Interviewer: The target is a TusA-related sulfurtransferase, with this sequence: MITMSESISPDETVDSRGAACPGPLMDLIGKVQDADPGTVIELQTSDSGSKGDVPEWIDEAGHELLDTVEHDDYWSIYVEKTD

The starting minibinder is: SDYYYFRFKAKKGEVRVLARKKGDYISLWAQFRLKEETGEYELKGMVVKKASSKEDVEEFLEEMKEKLKEFEEEREEIYEKAKEFIEKAVKELQ

The predicted pose of the binder on its target:
């Protein structure tokens, strides 16, 4: 039996893989604006610039960065809308 | 707020603009997406500018106007609404 690492179960997933900056961040901002407080959103991005920019925006906007998970060819960034 | 986000949904597609304060300059990003016959959106253009002067904002707006040609008859309405938004956002972020 292979033990899997803990994973976050998001309420919404935004697939922005293949998009260049600023696409992934803009996709996330739009989704967060539409979401209720407490919603957990997973953003999927393969763009290294976005991997850096998205956590910065999350902090700037006052939401909570829950985790960044690296996969073979993309990252999953988990954010909880706080208000 | 350190950022402002604008989305205009048009018949032919959509335009998204992000204005974000980055210390001594304002980062301006715009995307221009057209709706294809399949119903899917296709990215047709992007404009990126680090704005620290009125001239930088004017250059961003001129580049937007060029990209908006793909929106044909809607281009002027989109441009005027985006310009109003961008000018207000820049004033608020300064």
């Amino acid at each position: 039996m292979i033990t899997m690492s803990e994973s976050i179960s998001p309420d919404e997933t935004v697939d922005s893989r293949g998009a260049a900056c600023p696409g992934p961040l803009m996709d996330l901002i739009g989704k967060v604006q539409d979401a209720d407080p407490g919603t957990v959103i997973e953003l999927q991005t393969s763009d290294s610039g976005s991997k850096g920019d998205v956590p910065e925006w999350i902090d700037e906007a006052g939401h909570e960065l829950l985790d960044t998970v690296e996969h073979d060819d993309y990252w999953s960034i988990y954010v909880e809308k706080t208000d | 707020s350190d950022y402002y986000y604008f989305r205009f949904k048009a018949k032919k597609g959509e335009v998204r603009v992000l204005a974000r304060k980055k210390g001594d300059y304002i980062s301006l990003w715009a995307q221009f997406r057209l709706k294809e016959e399949t119903g899917e959106y296709e990215l047709k253009g992007m404009v990126v500018k680090k704005a620290s002067s009125k001239e930088d904002v004017e250059e961003f707006l001129e580049e937007m106007k060029e990209k908006l040609k793909e929106f044909e008859e809607e281009r002027e309405e989109i441009y005027e609404k985006a310009k109003e938004f961008i000018e207000k956002a820049v004033k608020e972020l300064q």

Designer: Every structure and binding outcome here is a computational prediction, not an assay measurement.

Interviewer: What does R20Q+E42K do to the binder in the first round?

Designer: Predicted binding is weaker than for the starting design, which remains the reference, our best so far. Binder Arg20, on strand 2, lies against target Trp57 and forms a salt bridge with Glu60. Glutamine lacks that charge, a plausible cost, though the round also reverses a charge at binder Glu42, which has no stable target contact. The variant cannot be placed reliably, so its contacts are unknown.

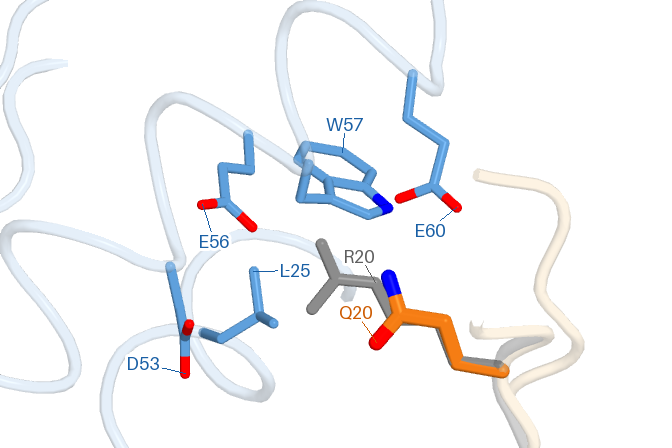
R20Q is overlaid on the reference pose near target Trp57 and Glu60, with the old side chain gray, the new one orange and target residues blue. Here and below, any dashes link polar atoms that lie close in one sampled model; the discussion ignores those that don't recur across predictions.

Interviewer: How does Y3V+Y5W fare?

Designer: The modelled interaction gets weaker. On binder strand 1, Tyr3 covers target Trp57 and Ala61, while Tyr5 meets target Met26, Ile29 and Gln33. Valine may be too short and tryptophan too bulky for these helical surfaces, but the new pose is uncertain.

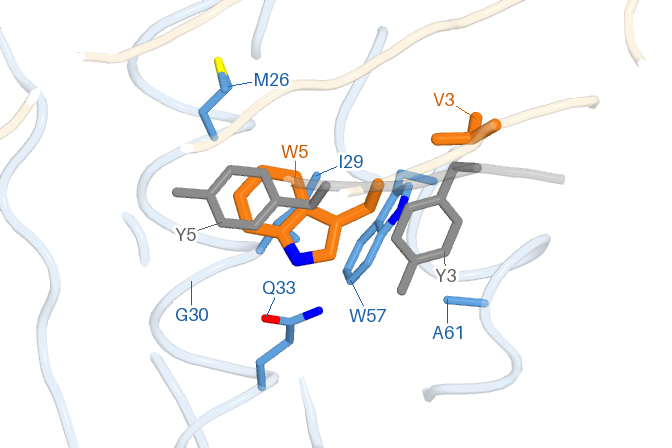
Y3V+Y5W is shown with target Met26, Ile29, Gln33, Trp57 and Ala61.

Interviewer: And R7M+L18K?

Designer: That pair is computed to be unfavorable, with no dependable pose. Binder Arg7 only grazes target Asp34, whereas binder Leu18, on strand 2, rests on target Ile29. Lysine would put a charge on a hydrophobic patch, which is usually costly.

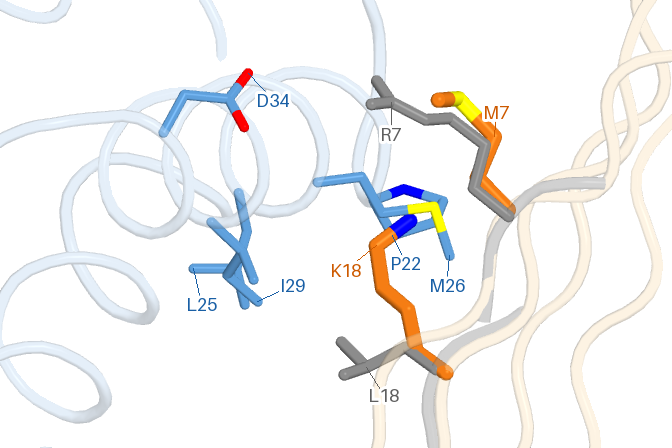
R7M+L18K is overlaid on the reference pose near target Met26, Ile29 and Asp34.

Interviewer: What about R16L+R20E?

Designer: Predicted binding is weaker. Binder Arg16, on strand 2, touches target Met26 and pairs with Asp27, so this round removes two arginines that face acids. The new geometry is unclear, but glutamate at position 20 could also repel target Glu60.

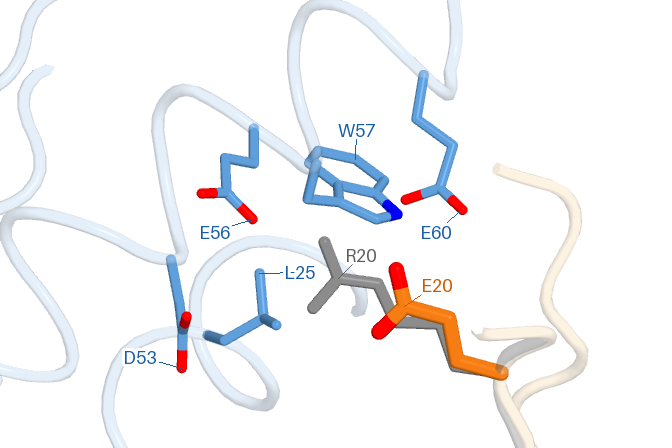
R20E is overlaid on the reference pose beside target Glu56, Trp57 and Glu60.

Interviewer: What happens with Y5N+W29L?

Designer: The modelled interaction gets weaker. Binder Trp29, on strand 3, sits against the target's loop at Cys21 and Pro22. Both replacements remove aromatic rings, and small, polar asparagine seems a poor cover for target Ile29. Without a trustworthy pose or separate variants, neither can take the blame alone.

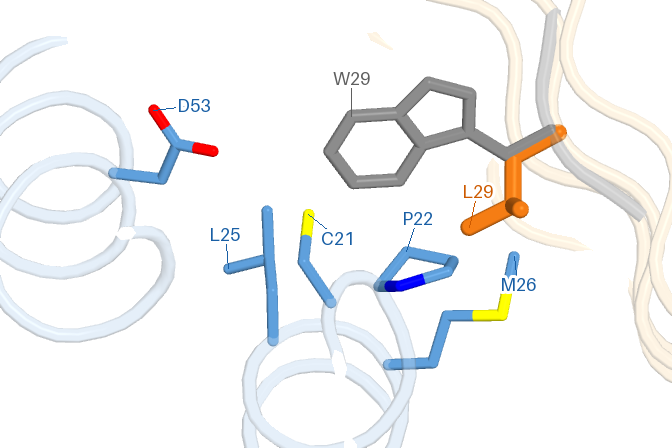
W29L is overlaid on the reference pose near target Cys21 and Pro22.

Interviewer: How about R20G+W29F?

Designer: It is computed to be unfavorable, and its placement is unresolved. Phenylalanine keeps a ring at position 29, but glycine gives up the whole side chain that reaches target Trp57 and Glu60. Glycine also tends to destabilize strands.

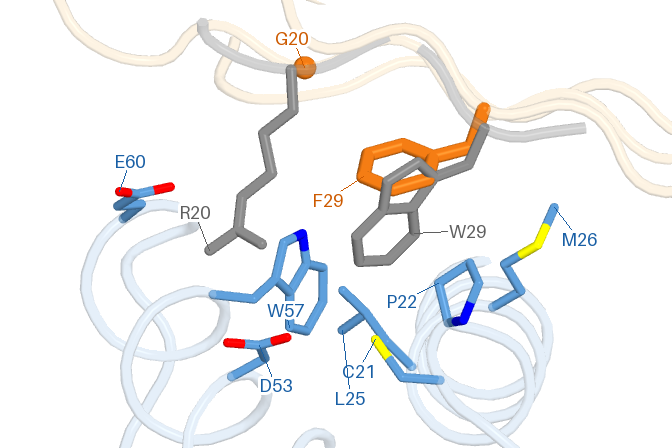
R20G+W29F appears with target Cys21, Pro22, Trp57 and Glu60.

Interviewer: What does R16T+L18M+K22Y give?

Designer: Weaker predicted binding. All three lie on strand 2, where the reference pairs Arg16 with target Asp27 and Lys22 with target Glu56. Losing both positive charges may matter more than exchanging leucine for another hydrophobic residue, though no reliable pose confirms it.

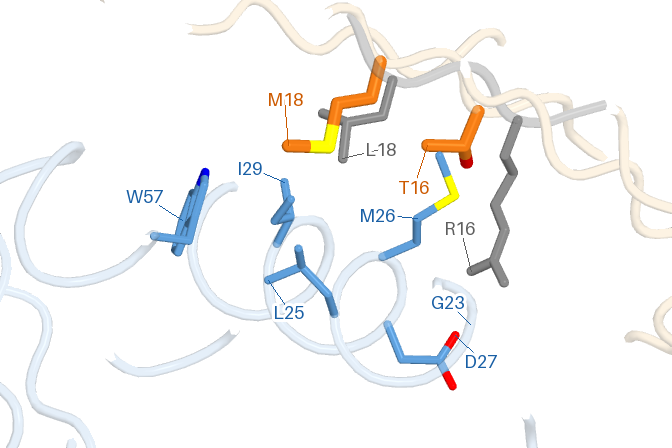
R16T and L18M are shown near target Met26, Asp27 and Ile29.

Interviewer: And R20Q+W29Y?

Designer: The modelled interaction gets weaker, leaving the new contacts uncertain. Tyrosine remains aromatic, but glutamine again cannot form the salt bridge to target Glu60, a suspect shared with the first round.

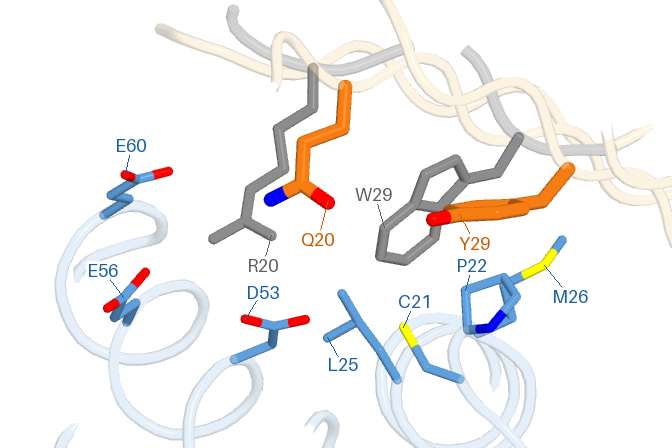
R20Q+W29Y appears beside target Cys21, Pro22 and Glu60.

Interviewer: Where does R16L+W29F land?

Designer: Predicted binding is weaker here too. Leucine cannot pair with target Asp27, and phenylalanine offers the target loop a smaller ring. With no settled pose, the cause stays open.

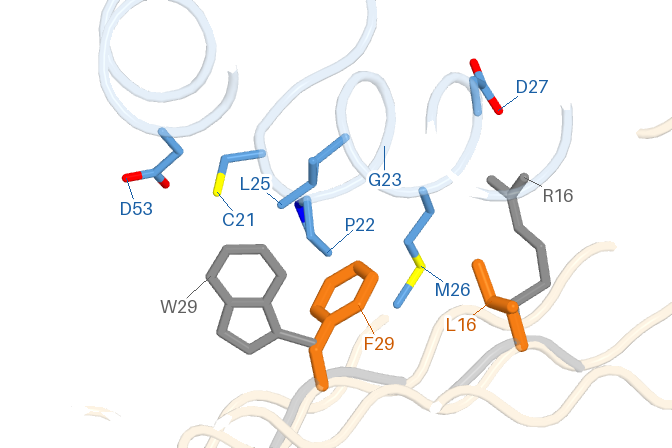
R16L+W29F is overlaid on the reference pose near target Pro22, Met26 and Asp27.

Interviewer: What about R20V+K22Y?

Designer: This is computed to be unfavorable, so the starting design is still the reference. The variant has no clear placement, but it removes the binder's positive partners for target Glu60 and Glu56, probably making it a poorer match for that acidic helix.

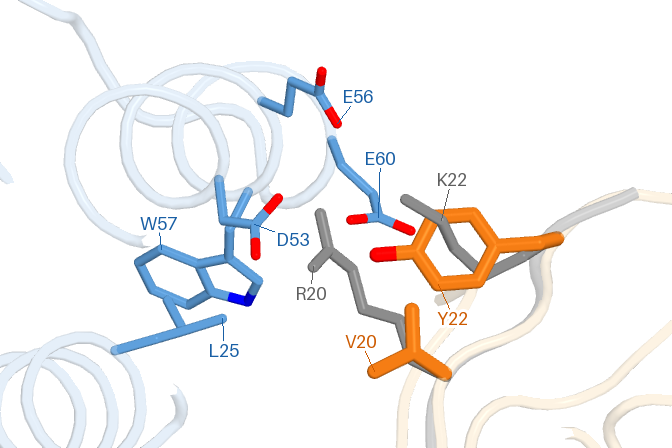
R20V+K22Y is overlaid on the reference pose beside target Glu56, Trp57 and Glu60.

Interviewer: How does R7L+W29A fare?

Designer: Predicted binding is stronger, and this becomes the reference. Binder Leu7 makes no lasting contact, while Ala29 keeps target Pro22 but loses Cys21. Elsewhere, target Met26 now meets binder Leu18 and no longer Tyr5 or Arg16, and binder Lys22 gains a salt bridge to target Asp53. Removing the bulky tryptophan may let the surfaces settle differently, although this round does not separate the replacements.

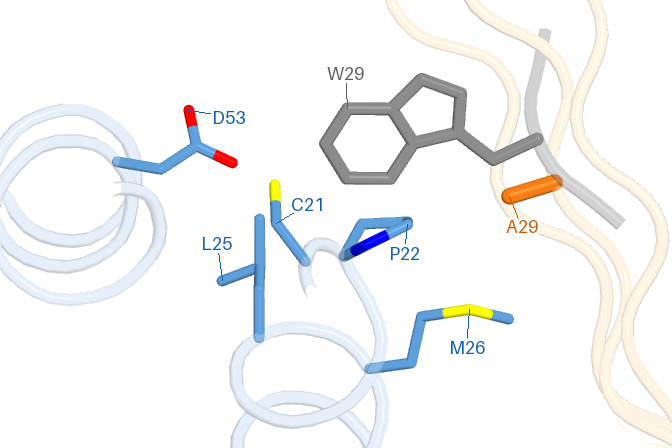
W29A is shown with target Cys21, Pro22 and Met26.

Interviewer: What happens with R16N+V17I?

Designer: The modelled interaction gets much stronger, and both replacements carry forward. Binder Asn16 hydrogen-bonds to target Asp27 in place of the salt bridge, while Ile17, like valine before it, only brushes target Met26. New packing joins binder Tyr3 to target Ile29, binder Ala29 to target Met26, and binder Gln31 to target Gly23. A shorter polar side chain at position 16 may allow a closer approach.

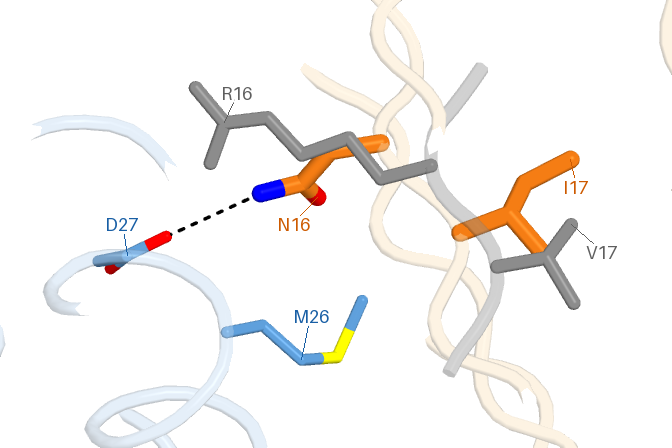
R16N+V17I appears with target Met26 and Asp27.

Interviewer: And L7R+I17V?

Designer: Predicted binding is about unchanged, so the reference stays. Binder Arg7 lies against target Gly30, hydrogen-bonds to its backbone and pairs with Asp34. Meanwhile, binder Gln31 and Met46 lose their packing against target Gly23 and Ala20, respectively, perhaps offsetting the gain. Since both replacements restore starting residues, W29A and R16N together appear sufficient for the improvement so far.

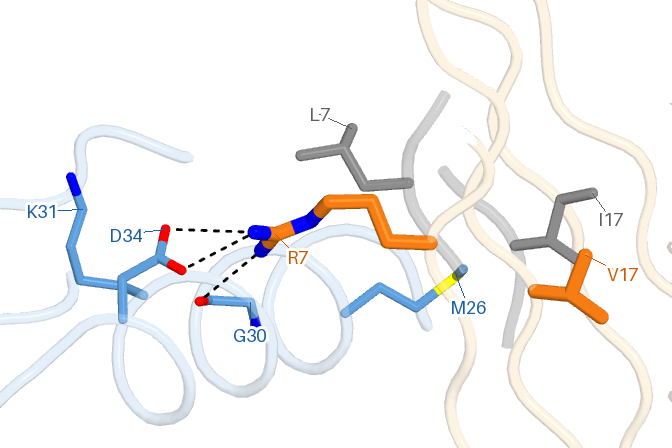
L7R+I17V is shown near target Met26, Gly30 and Asp34.

Interviewer: What does L18Y+R33S do?

Designer: It is computed to be strongly unfavorable. In the reference, binder Leu18 nestles against target Met26 and Ile29, and binder Arg33, on strand 3, pairs with target Asp27. Tyrosine may crowd the patch while serine forfeits the charge, but no credible pose emerges to show it.

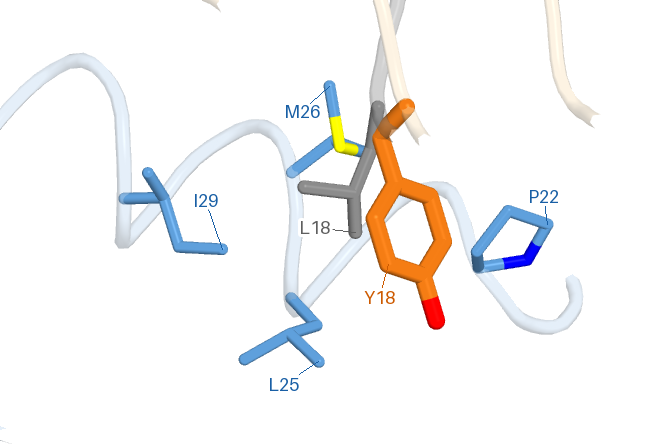
L18Y appears among target Leu25, Met26 and Ile29.

Interviewer: How about L18F+K22V?

Designer: Predicted binding is much weaker, with the arrangement again uncertain. A second ring at position 18 faring badly suggests limited room there. However, valine also removes binder Lys22's charge pairing with target Asp53, so crowding is only one explanation.

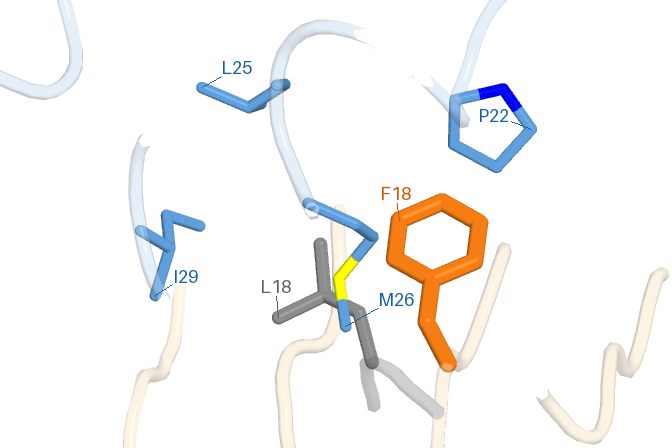
L18F is shown against target Leu25, Met26 and Ile29.

Interviewer: What comes of Y5L+V48F?

Designer: The modelled interaction gets far weaker. Binder Tyr5 spans target Ile29, Gly30 and Gln33 in the reference, while binder Val48, on strand 4, skims target Cys21 and Pro22. Leucine may cover the helix less well, and phenylalanine may crowd the loop. The variant's pose is too doubtful to tell.

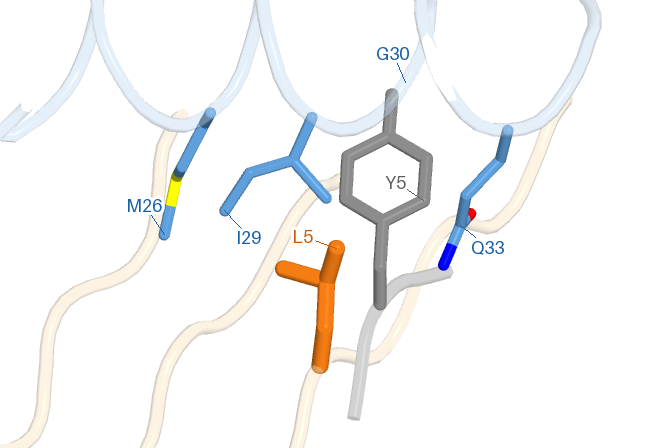
Y5L appears with target Ile29, Gly30 and Gln33.

Interviewer: And D2N+L7R+I17V?

Designer: The combination is computed to be favorable and becomes the reference. Binder Asp2, in a loop, holds a negative charge near target Glu60, whereas neutral Asn2 hydrogen-bonds to that glutamate and rests against it. Binder Arg7 again engages target Gly30's backbone and Asp34, although binder Tyr3, Gln31 and Met46 each lose some packing. Because L7R+I17V alone makes little difference, the comparison points to D2N, probably through relief of repulsion and the new hydrogen bond.

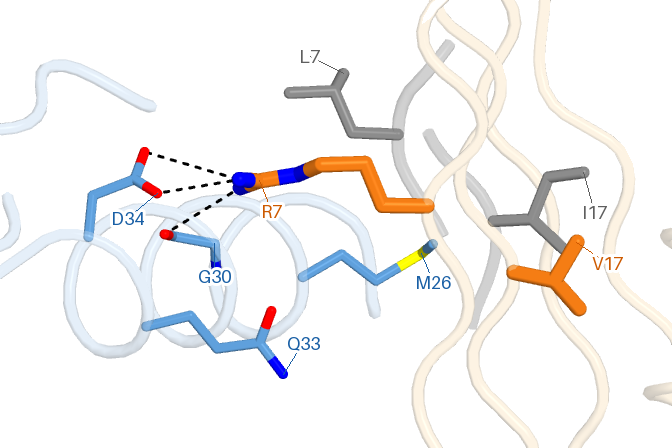
L7R and I17V are shown with target Met26, Gly30 and Asp34.

Interviewer: Which design is best overall?

Designer: This latest reference, whose predicted binding is much stronger than the start's and whose interface is modelled with confidence. Its net replacements are D2N+R16N+W29A, giving: SNYYYFRFKAKKGEVNVLARKKGDYISLAAQFRLKEETGEYELKGMVVKKASSKEDVEEFLEEMKEKLKEFEEEREEIYEKAKEFIEKAVKELQ

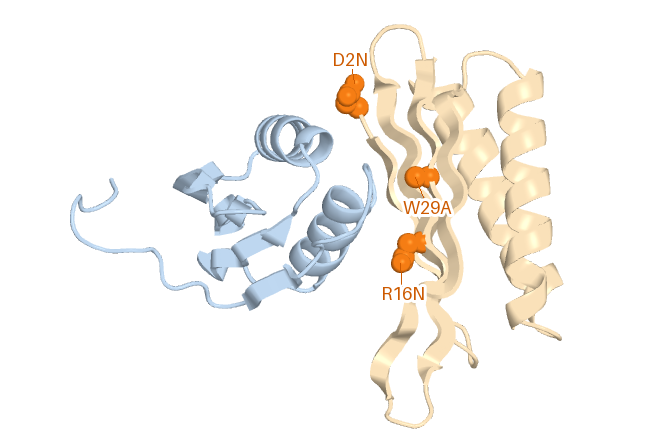
The whole complex shows the target in pale blue and the binder in pale orange, with the D2N, R16N and W29A side chains as orange spheres.

Interviewer: What does this target want from a binder?

Designer: The predictions favor a hydrophobic center ringed by partners for the target's acids. Binder Leu18 covers target Leu25, Met26 and Ile29. Binder Tyr3 lays a ring against target Trp57 and Ala61, and binder Tyr5 against target Ile29, Gly30 and Gln33. Around them, binder Arg20, Lys22 and Arg33 pair with target Glu60, Asp53 and Asp27, respectively. Binder Arg7 pairs with target Asp34, but seems more dispensable.

They also favor neutral, polar asparagine at binder positions 2 and 16, although Asn16 is not among the best design's main contacts. A small residue suits binder position 29, with Met46 and Val48 covering target Gly23 and Pro22, and binder Gln31 meeting target Met26 and Asp27.

They disfavor negative charge near target Glu60. Less certainly, because those replacements come in combinations, they argue against a ring or charge at binder position 18, replacing either interface tyrosine, or stripping the positive charges from positions 20, 22 and 33.